# Mutations in a minibinder against very short patch repair endonuclease

The target was very short patch repair endonuclease from Alphaproteobacteria, possibly a single domain of the protein. The site was largely helical, combining aliphatic and aromatic side chains with several arginines and lysines. The 80-residue binder met it through its first and third helices.

Target sequence: MDATRSRIMRAVKSSNTGPERALRRALHARGFRFRLNDASLPGAPDIVLPRWRAVIFVHGCFWHRHDCPRGARTPATNVDYWTRKLSRNAERDRENAKALRALGWRVRIVWECELKPIDGAANAAARWLRRATPTRRGHR

Starting binder sequence: HFTKEQKEDIANLQESLAKLRKILKQVLKVVKDPEARRKLRKSFRRFRRAVKRSAKTGKTDEAFVAMEELQFLMLYYLAQ

In silico complex, binder last:
């Protein structure tokens, strides 16, 4: 696949970033600080919180085969192709989470369907983050 | 009047619509099969109309589904 097609495919995959931004804003409002899309880590997690030794993935339910009505939806066209592709995505997600945990990171998946309402999702993520002791406390 | 969540979803859909309109132009420069091009344009119009309905009703599920279907179709033809 040439560079032009690859660039266009990346643009398609990044054409809906609203869910990620909503969670990021809600966590930032709660005092959390983070890095985004760290490509040096397995799976390039959407949100990386080193102080909490944690990463958060924001997964589209359909794209990542979530066990919910949205994730169970069958693609409208090219069903065999997309069934294989989505299954590979789910397998890769499991592999990435395993690799991150082996490196000492805590991993949380936040599903798109859980972001409604956003405050509930952000509160749950914040509680999960705070279960660990931050590595540097006096820096607020 | 729409809720804060509905307003945010509609704004997100409108932003995605603008991005995908530009991306479609790029896809059509490299995908030349007439049937593929026809299907891509049809899928984009379906998404555009669904976003328009969402802006009127506040109901956004249909538009997000249409967006995902358009994204799938683009990725499928780009991979051919």
């Amino acid at each position: 696949m040439d560079a032009t097609r690859s660039r266009i495919m990346r643009a398609v995959k990044s054409s809906n970033t609203g869910p990620e931004r909503a969670l990021r804003r809600a966590l930032h409002a709660r005092g959390f600080r983070f890095r985004l899309n760290d490509a040096s880590l397995p799976g390039a997690p959407d949100i990386v919180l080193p102080r909490w030794r944690a990463v958060i993935f924001v997964h589209g339910c359909f794209w990542h085969r979530h066990d919910c009505p949205r994730g169970a939806r069958t693609p409208a066209t090219n069903v065999d192709y997309w069934t294989r592709k989505l299954s590979r995505n789910a397998e890769r997600d499991r592999e990435n989470a395993k690799a991150l945990r082996a490196l000492g990171w805590r991993v949380r998946i936040v599903w798109e369907c859980e972001l409604k309402p956003i405050d509930g999702a952000a509160n749950a993520a914040a509680r999960w983050l705070r279960r660990a002791t931050p590595t540097r406390r006096g820096h607020r | 009047h729409f809720t804060k969540e509905q307003k945010e979803d509609i704004a997100n859909l409108q932003e995605s619509l603008a991005k995908l309109r530009k991306i479609l132009k790029q896809v059509l420069k490299v995908v030349k099969d007439p049937e593929a091009r026809r299907k891509l344009r049809k899928s984009f119009r379906r998404f555009r109309r669904a976003v328009k309905r969402s802006a009127k009703t506040g109901k956004t599920d249909e538009a997000f589904v249409a967006m995902e279907e358009l994204q799938f179709l683009m990725l499928y033809y780009l991979a051919q």

All structures and changes in binding were computed, and none was checked by experiment. Each mutant was made from and compared with the reference, the best design up to that point.

(1) E5H was predicted to improve binding. In the binder's first helix, Glu5 had rested against target Lys116, whereas histidine lay against Pro117, and binder Asn12 gained contact with target Gly18. The glutamate had formed no salt bridge, so a ring able to pack against proline may have been more useful than a charge. This mutant became the reference.

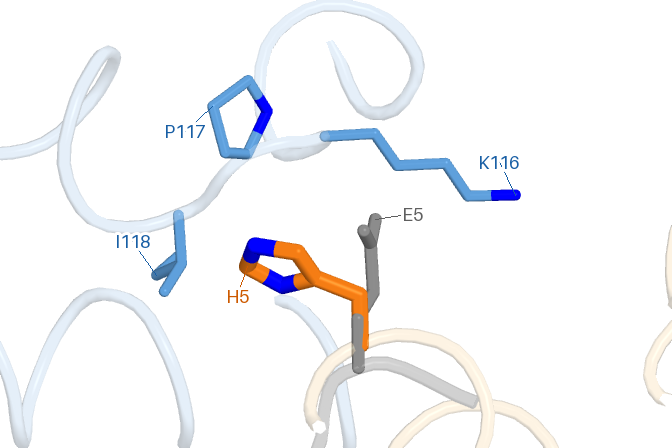
The E5H mutation beside target Lys116, Pro117 and Ile118, with the old side chain gray, the new one orange and target residues blue. Here and below, any dashes link polar atoms that lie close in one sampled model; the description keeps to bonds found in a majority of the models.

(2) L75A with Q80F gave a much poorer predicted binder. Leu75, in the third helix, had sat among target Met9, Val12, Lys13 and Trp63, and alanine reached only Met9 and Trp63. At the binder's end, Gln80 had grazed target Arg5, while phenylalanine packed against Asn78 and Tyr81. Binder Val65 and Glu68 also lost hold of target Arg73. An underfilled hydrophobic patch at position 75 was a plausible cause, but the mutations were not tested separately.

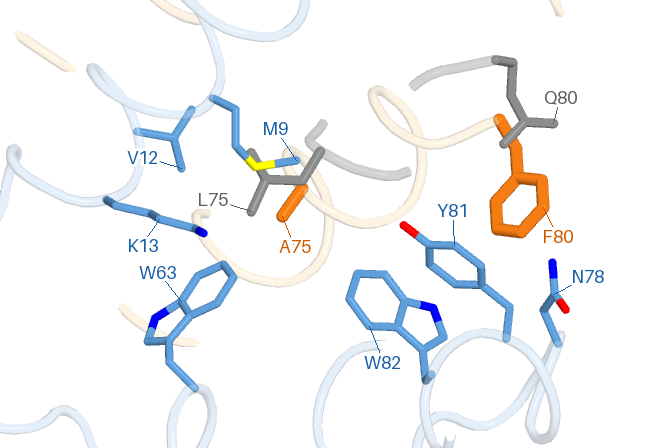
L75A and Q80F with target Met9, Val12, Lys13, Trp63, Asn78 and Tyr81.

(3) L78F was expected to hurt binding severely. Phenylalanine kept the leucine's packing against target Ile8 and Met9 and its backbone hydrogen bond to Arg5, and added packing against that arginine. However, binder Val30 lost both its hydrogen bond and its packing with Arg5, suggesting that the bulky ring disturbed this end of the interface.

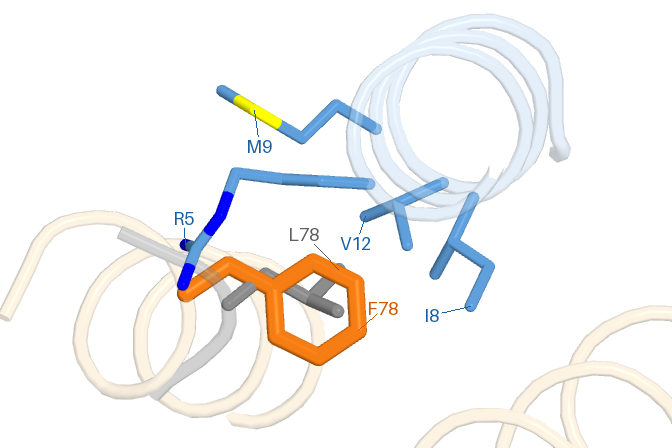
L78F with target Arg5, Ile8, Met9 and Val12.

(4) S16Q with L78M was predicted to impair binding. Gln16 kept the serine's hydrogen bond to the backbone of target Ser15 and also reached Asn16, while Met78 added target Arg5 to the leucine's packing partners. Binder Lys19 and Leu20 no longer packed against Ser15, although Lys19 now bonded to its backbone. The longer side chains may have shifted a close fit, but neither could be blamed individually.

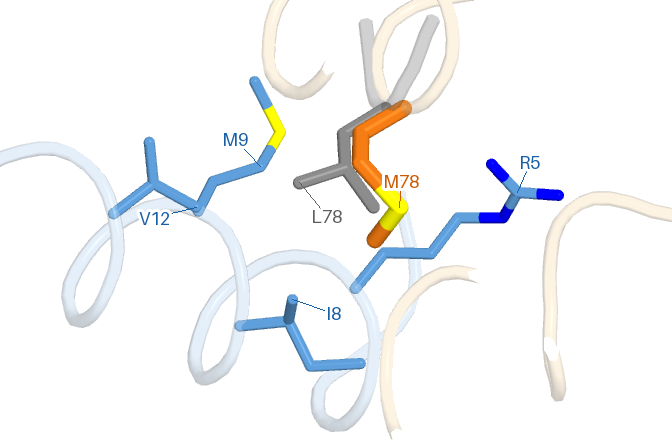
L78M with target Arg5, Ile8, Met9 and Val12.

(5) F72A produced a better predicted binder. Phe72, in the third helix, had contacted target Trp63 and Trp82, and alanine touched only Trp82. Binder Glu69 gained packing against target Pro75, while binder Gln71 lost a hydrogen bond to the Val12 backbone. These contacts did not readily explain the gain, though the ring may have been crowded among the target's aromatics. F72A joined E5H in the reference.

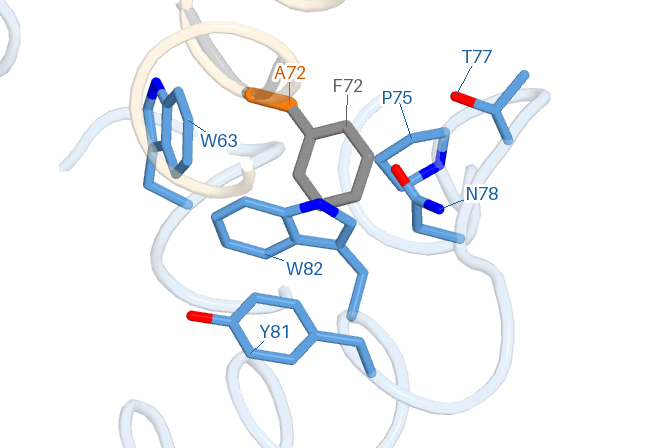
F72A with target Trp63, Pro75, Tyr81 and Trp82.

(6) Q26A left predicted binding about the same. Alanine packed against target Ile8 as glutamine had, so the amide at this first-helix position appeared dispensable. The mutation was not retained.

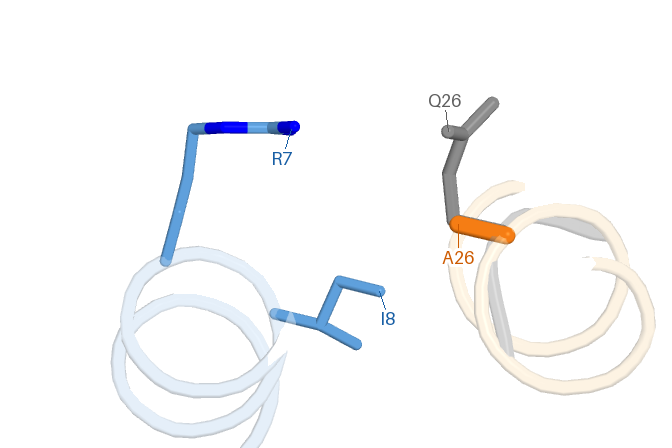
Q26A with target Arg7 and Ile8.

(7) V65Y was expected neither to help nor to hurt. Valine in the third helix had packed against target Arg73; tyrosine also reached Arg70, as did neighboring binder Phe64. Aromatic rings can lie favorably against arginine, but the added contact brought no evident benefit, and the reference kept valine.

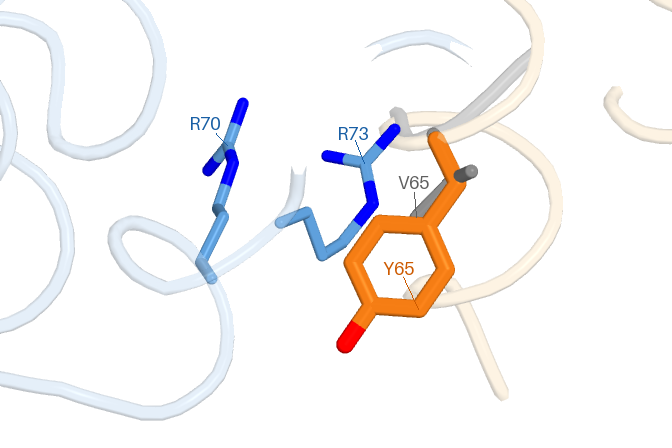
V65Y with target Arg70 and Arg73.

(8) D9N had little effect on predicted binding. Neutralizing this first-helix aspartate removed its salt bridge to target Lys116, and asparagine found no stable partner. The bridge apparently contributed little, as is common for ion pairs that compete with water. The reference was unchanged.

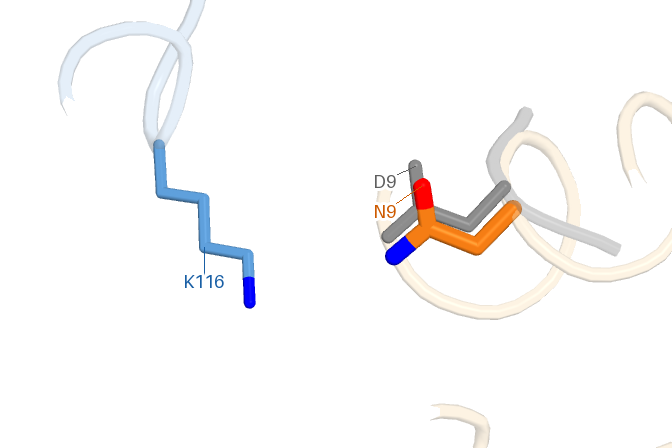
D9N with target Lys116.

(9) T60S was likewise predicted to be neutral. Thr60, in the third helix, had only brushed target Lys116, and serine made no persistent contact. The lost methyl group probably had little to do at the interface, and the reference stood.

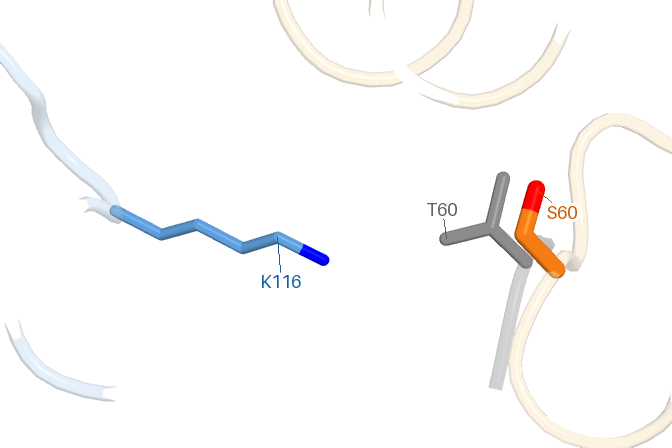
T60S with target Lys116.

(10) L20Y with E68D yielded a poorer predicted binder. Tyr20 packed against target Ser15, as leucine had, and added a hydrogen bond to the Val12 backbone. Asp68 kept the glutamate's contact with target Phe62 and salt bridge to Arg70, but lost the bridge to Arg73. Binder Ser16 and Gln71 both lost their hydrogen bonds to Ser15, although Gln71 regained its bond to the Val12 backbone. Tyrosine may have crowded the polar contacts around Ser15, but this pair could not establish that.

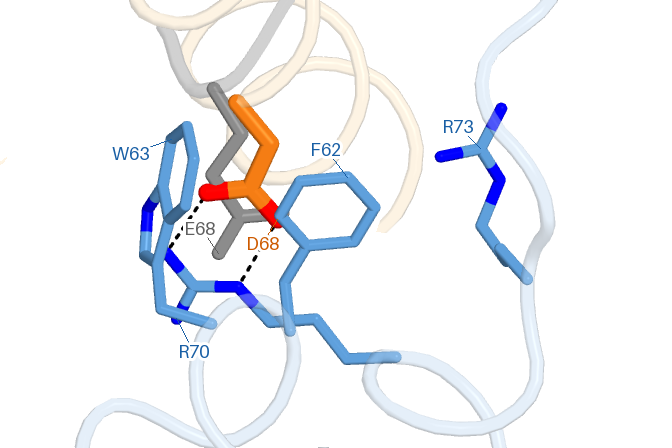
E68D with target Phe62, Trp63, Arg70 and Arg73.

(11) T60D made no appreciable difference to predicted binding. Aspartate turned the threonine's glancing contact with target Lys116 into a salt bridge, and binder Ser16 gained a hydrogen bond to target Asn16. As with D9N, charge pairing at this lysine seemed to matter little. Threonine was kept.

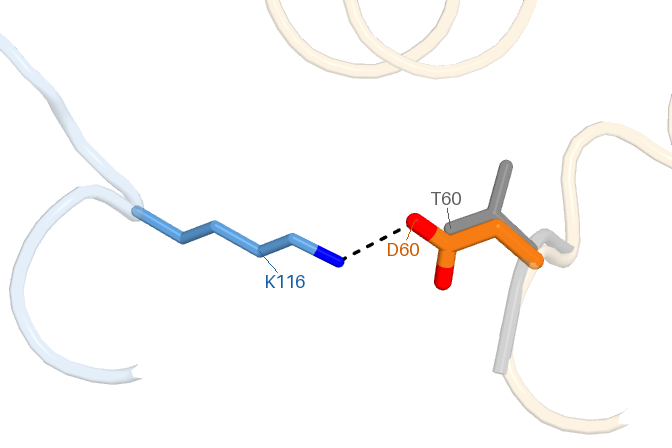
T60D with target Lys116.

(12) D61E gave a predicted binder comparable to the reference. Asp61, in the third helix, had formed a salt bridge with target Lys116, whereas the longer glutamate held no lasting contact. This bridge too appeared expendable, and the mutation was set aside.

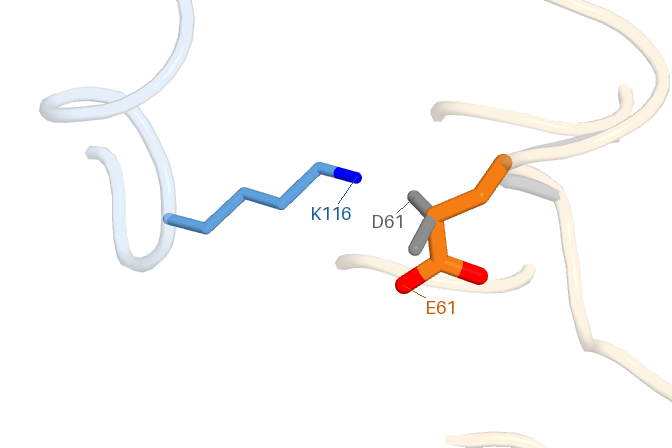
D61E with target Lys116.

(13) E8K was expected to leave binding essentially unchanged. The reversal in the first helix replaced a salt bridge to target Arg25 with a pair of nearby positive charges, and binder Asn12 lost contact with target Gly18. These flexible side chains may have been exposed enough for water to screen the repulsion. Glu8 remained in the reference.

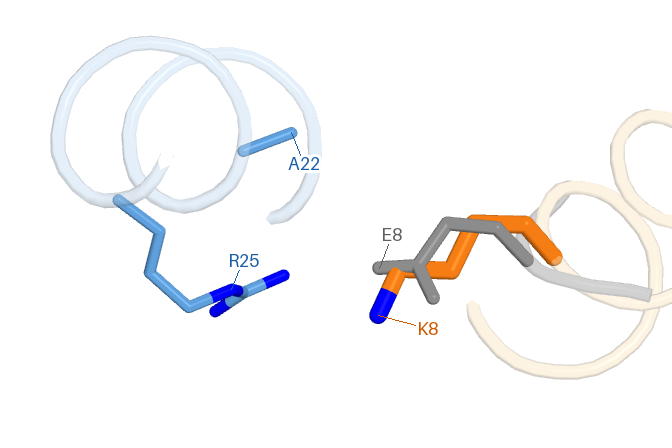
E8K with target Ala22 and Arg25.

(14) L20R was predicted to impair binding greatly. Leu20, in the first helix, had packed against target Ser15, but the mutant could not be placed on the target with confidence, so its contacts were unknown. Together with the L20Y double mutant, this suggested that the position had little room for a larger, more polar side chain.

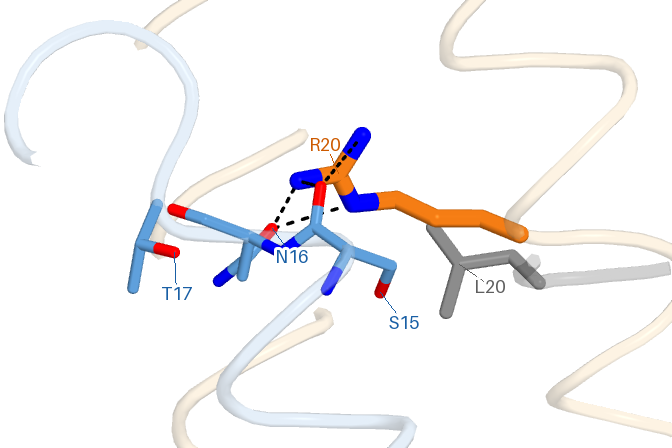
L20R with target Ser15, Asn16 and Thr17.

(15) Q71M scarcely altered predicted binding. Methionine preserved the third-helix glutamine's packing against target Val12 and Trp63 but could not supply its hydrogen bond to Ser15. Either that bond was minor or the more hydrophobic side chain compensated for it. The reference kept glutamine.

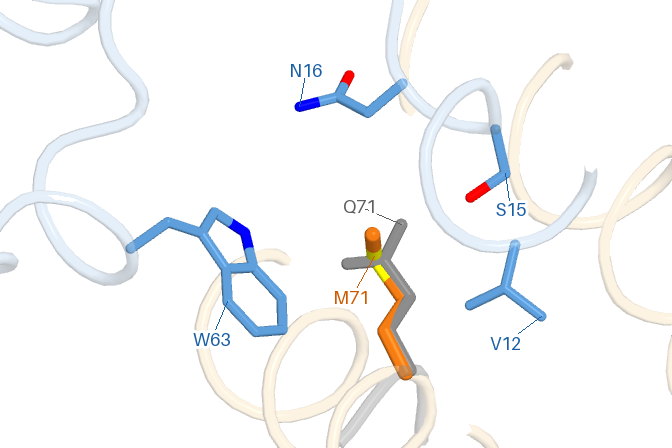
Q71M with target Val12, Ser15, Asn16 and Trp63.

(16) N12F was a far poorer predicted binder. Asn12, in the first helix, had contacted target Gly18, and phenylalanine spread over Asn16, Gly18 and Pro19. Meanwhile, binder Ser16 lost its hydrogen bond to the target Ser15 backbone, and binder Met67 lost contact with target Asn16. The ring probably wedged into a close approach between the proteins at its neighbors' expense.

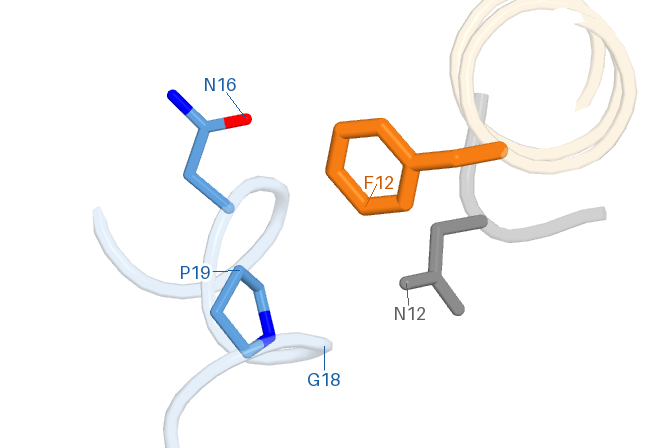
N12F with target Asn16, Gly18 and Pro19.

(17) E68D with E69D was expected to help binding. Both third-helix acids became shorter while keeping their charge. Asp68 retained target Phe62 and Arg70 but gave up the salt bridge to Arg73. Asp69 kept its own bridge to Arg73 and its packing against Ala76, losing contact with Pro75 and a hydrogen bond to the Ala76 backbone. Binder Phe64 gained packing against Arg70, and binder Gln71 again bonded to the target Val12 backbone. Shorter acids may have let the helix settle closer, although neither was tested alone. E68D had also appeared in mutant 10, which pointed to L20Y as the likelier liability there. Both mutations entered the reference.

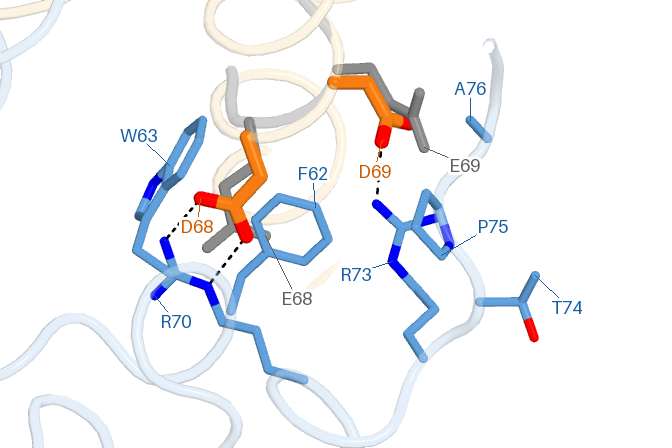
E68D and E69D with target Phe62, Arg70, Arg73, Pro75 and Ala76.

The best design overall carried E5H, E68D, E69D and F72A. It was a far better predicted binder than the starting design, with a confidently modelled interface in which His5 lay against target Lys116 rather than Pro117.

Final binder sequence: HFTKHQKEDIANLQESLAKLRKILKQVLKVVKDPEARRKLRKSFRRFRRAVKRSAKTGKTDEAFVAMDDLQALMLYYLAQ

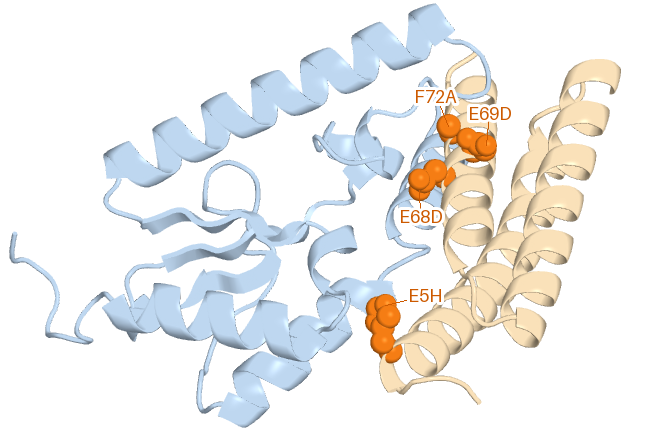
The final complex, with the target pale blue, the binder pale orange and side chains that differ from the start as orange spheres.

For this target, the predictions favored leucine at binder positions 75 and 78, against the patch formed by target Ile8, Met9, Val12 and Trp63, with Val30 left in contact with target Arg5. Near target Ser15 to Gly18, they favored compact polar binder residues at 12 and 16 and leucine at 20, although the evidence for Ser16 and Leu75 came only from double mutants. They also favored histidine at 5, alanine at 72 beside target Trp82, and paired aspartates at 68 and 69 facing target Arg70 and Arg73. Binder positions 26, 65 and 71 tolerated the changes tried, and individual salt bridges to target Arg25 and Lys116 appeared to matter little. The clearest things to avoid were phenylalanine at binder position 12 or 78 and arginine at 20, where added bulk came with large predicted losses.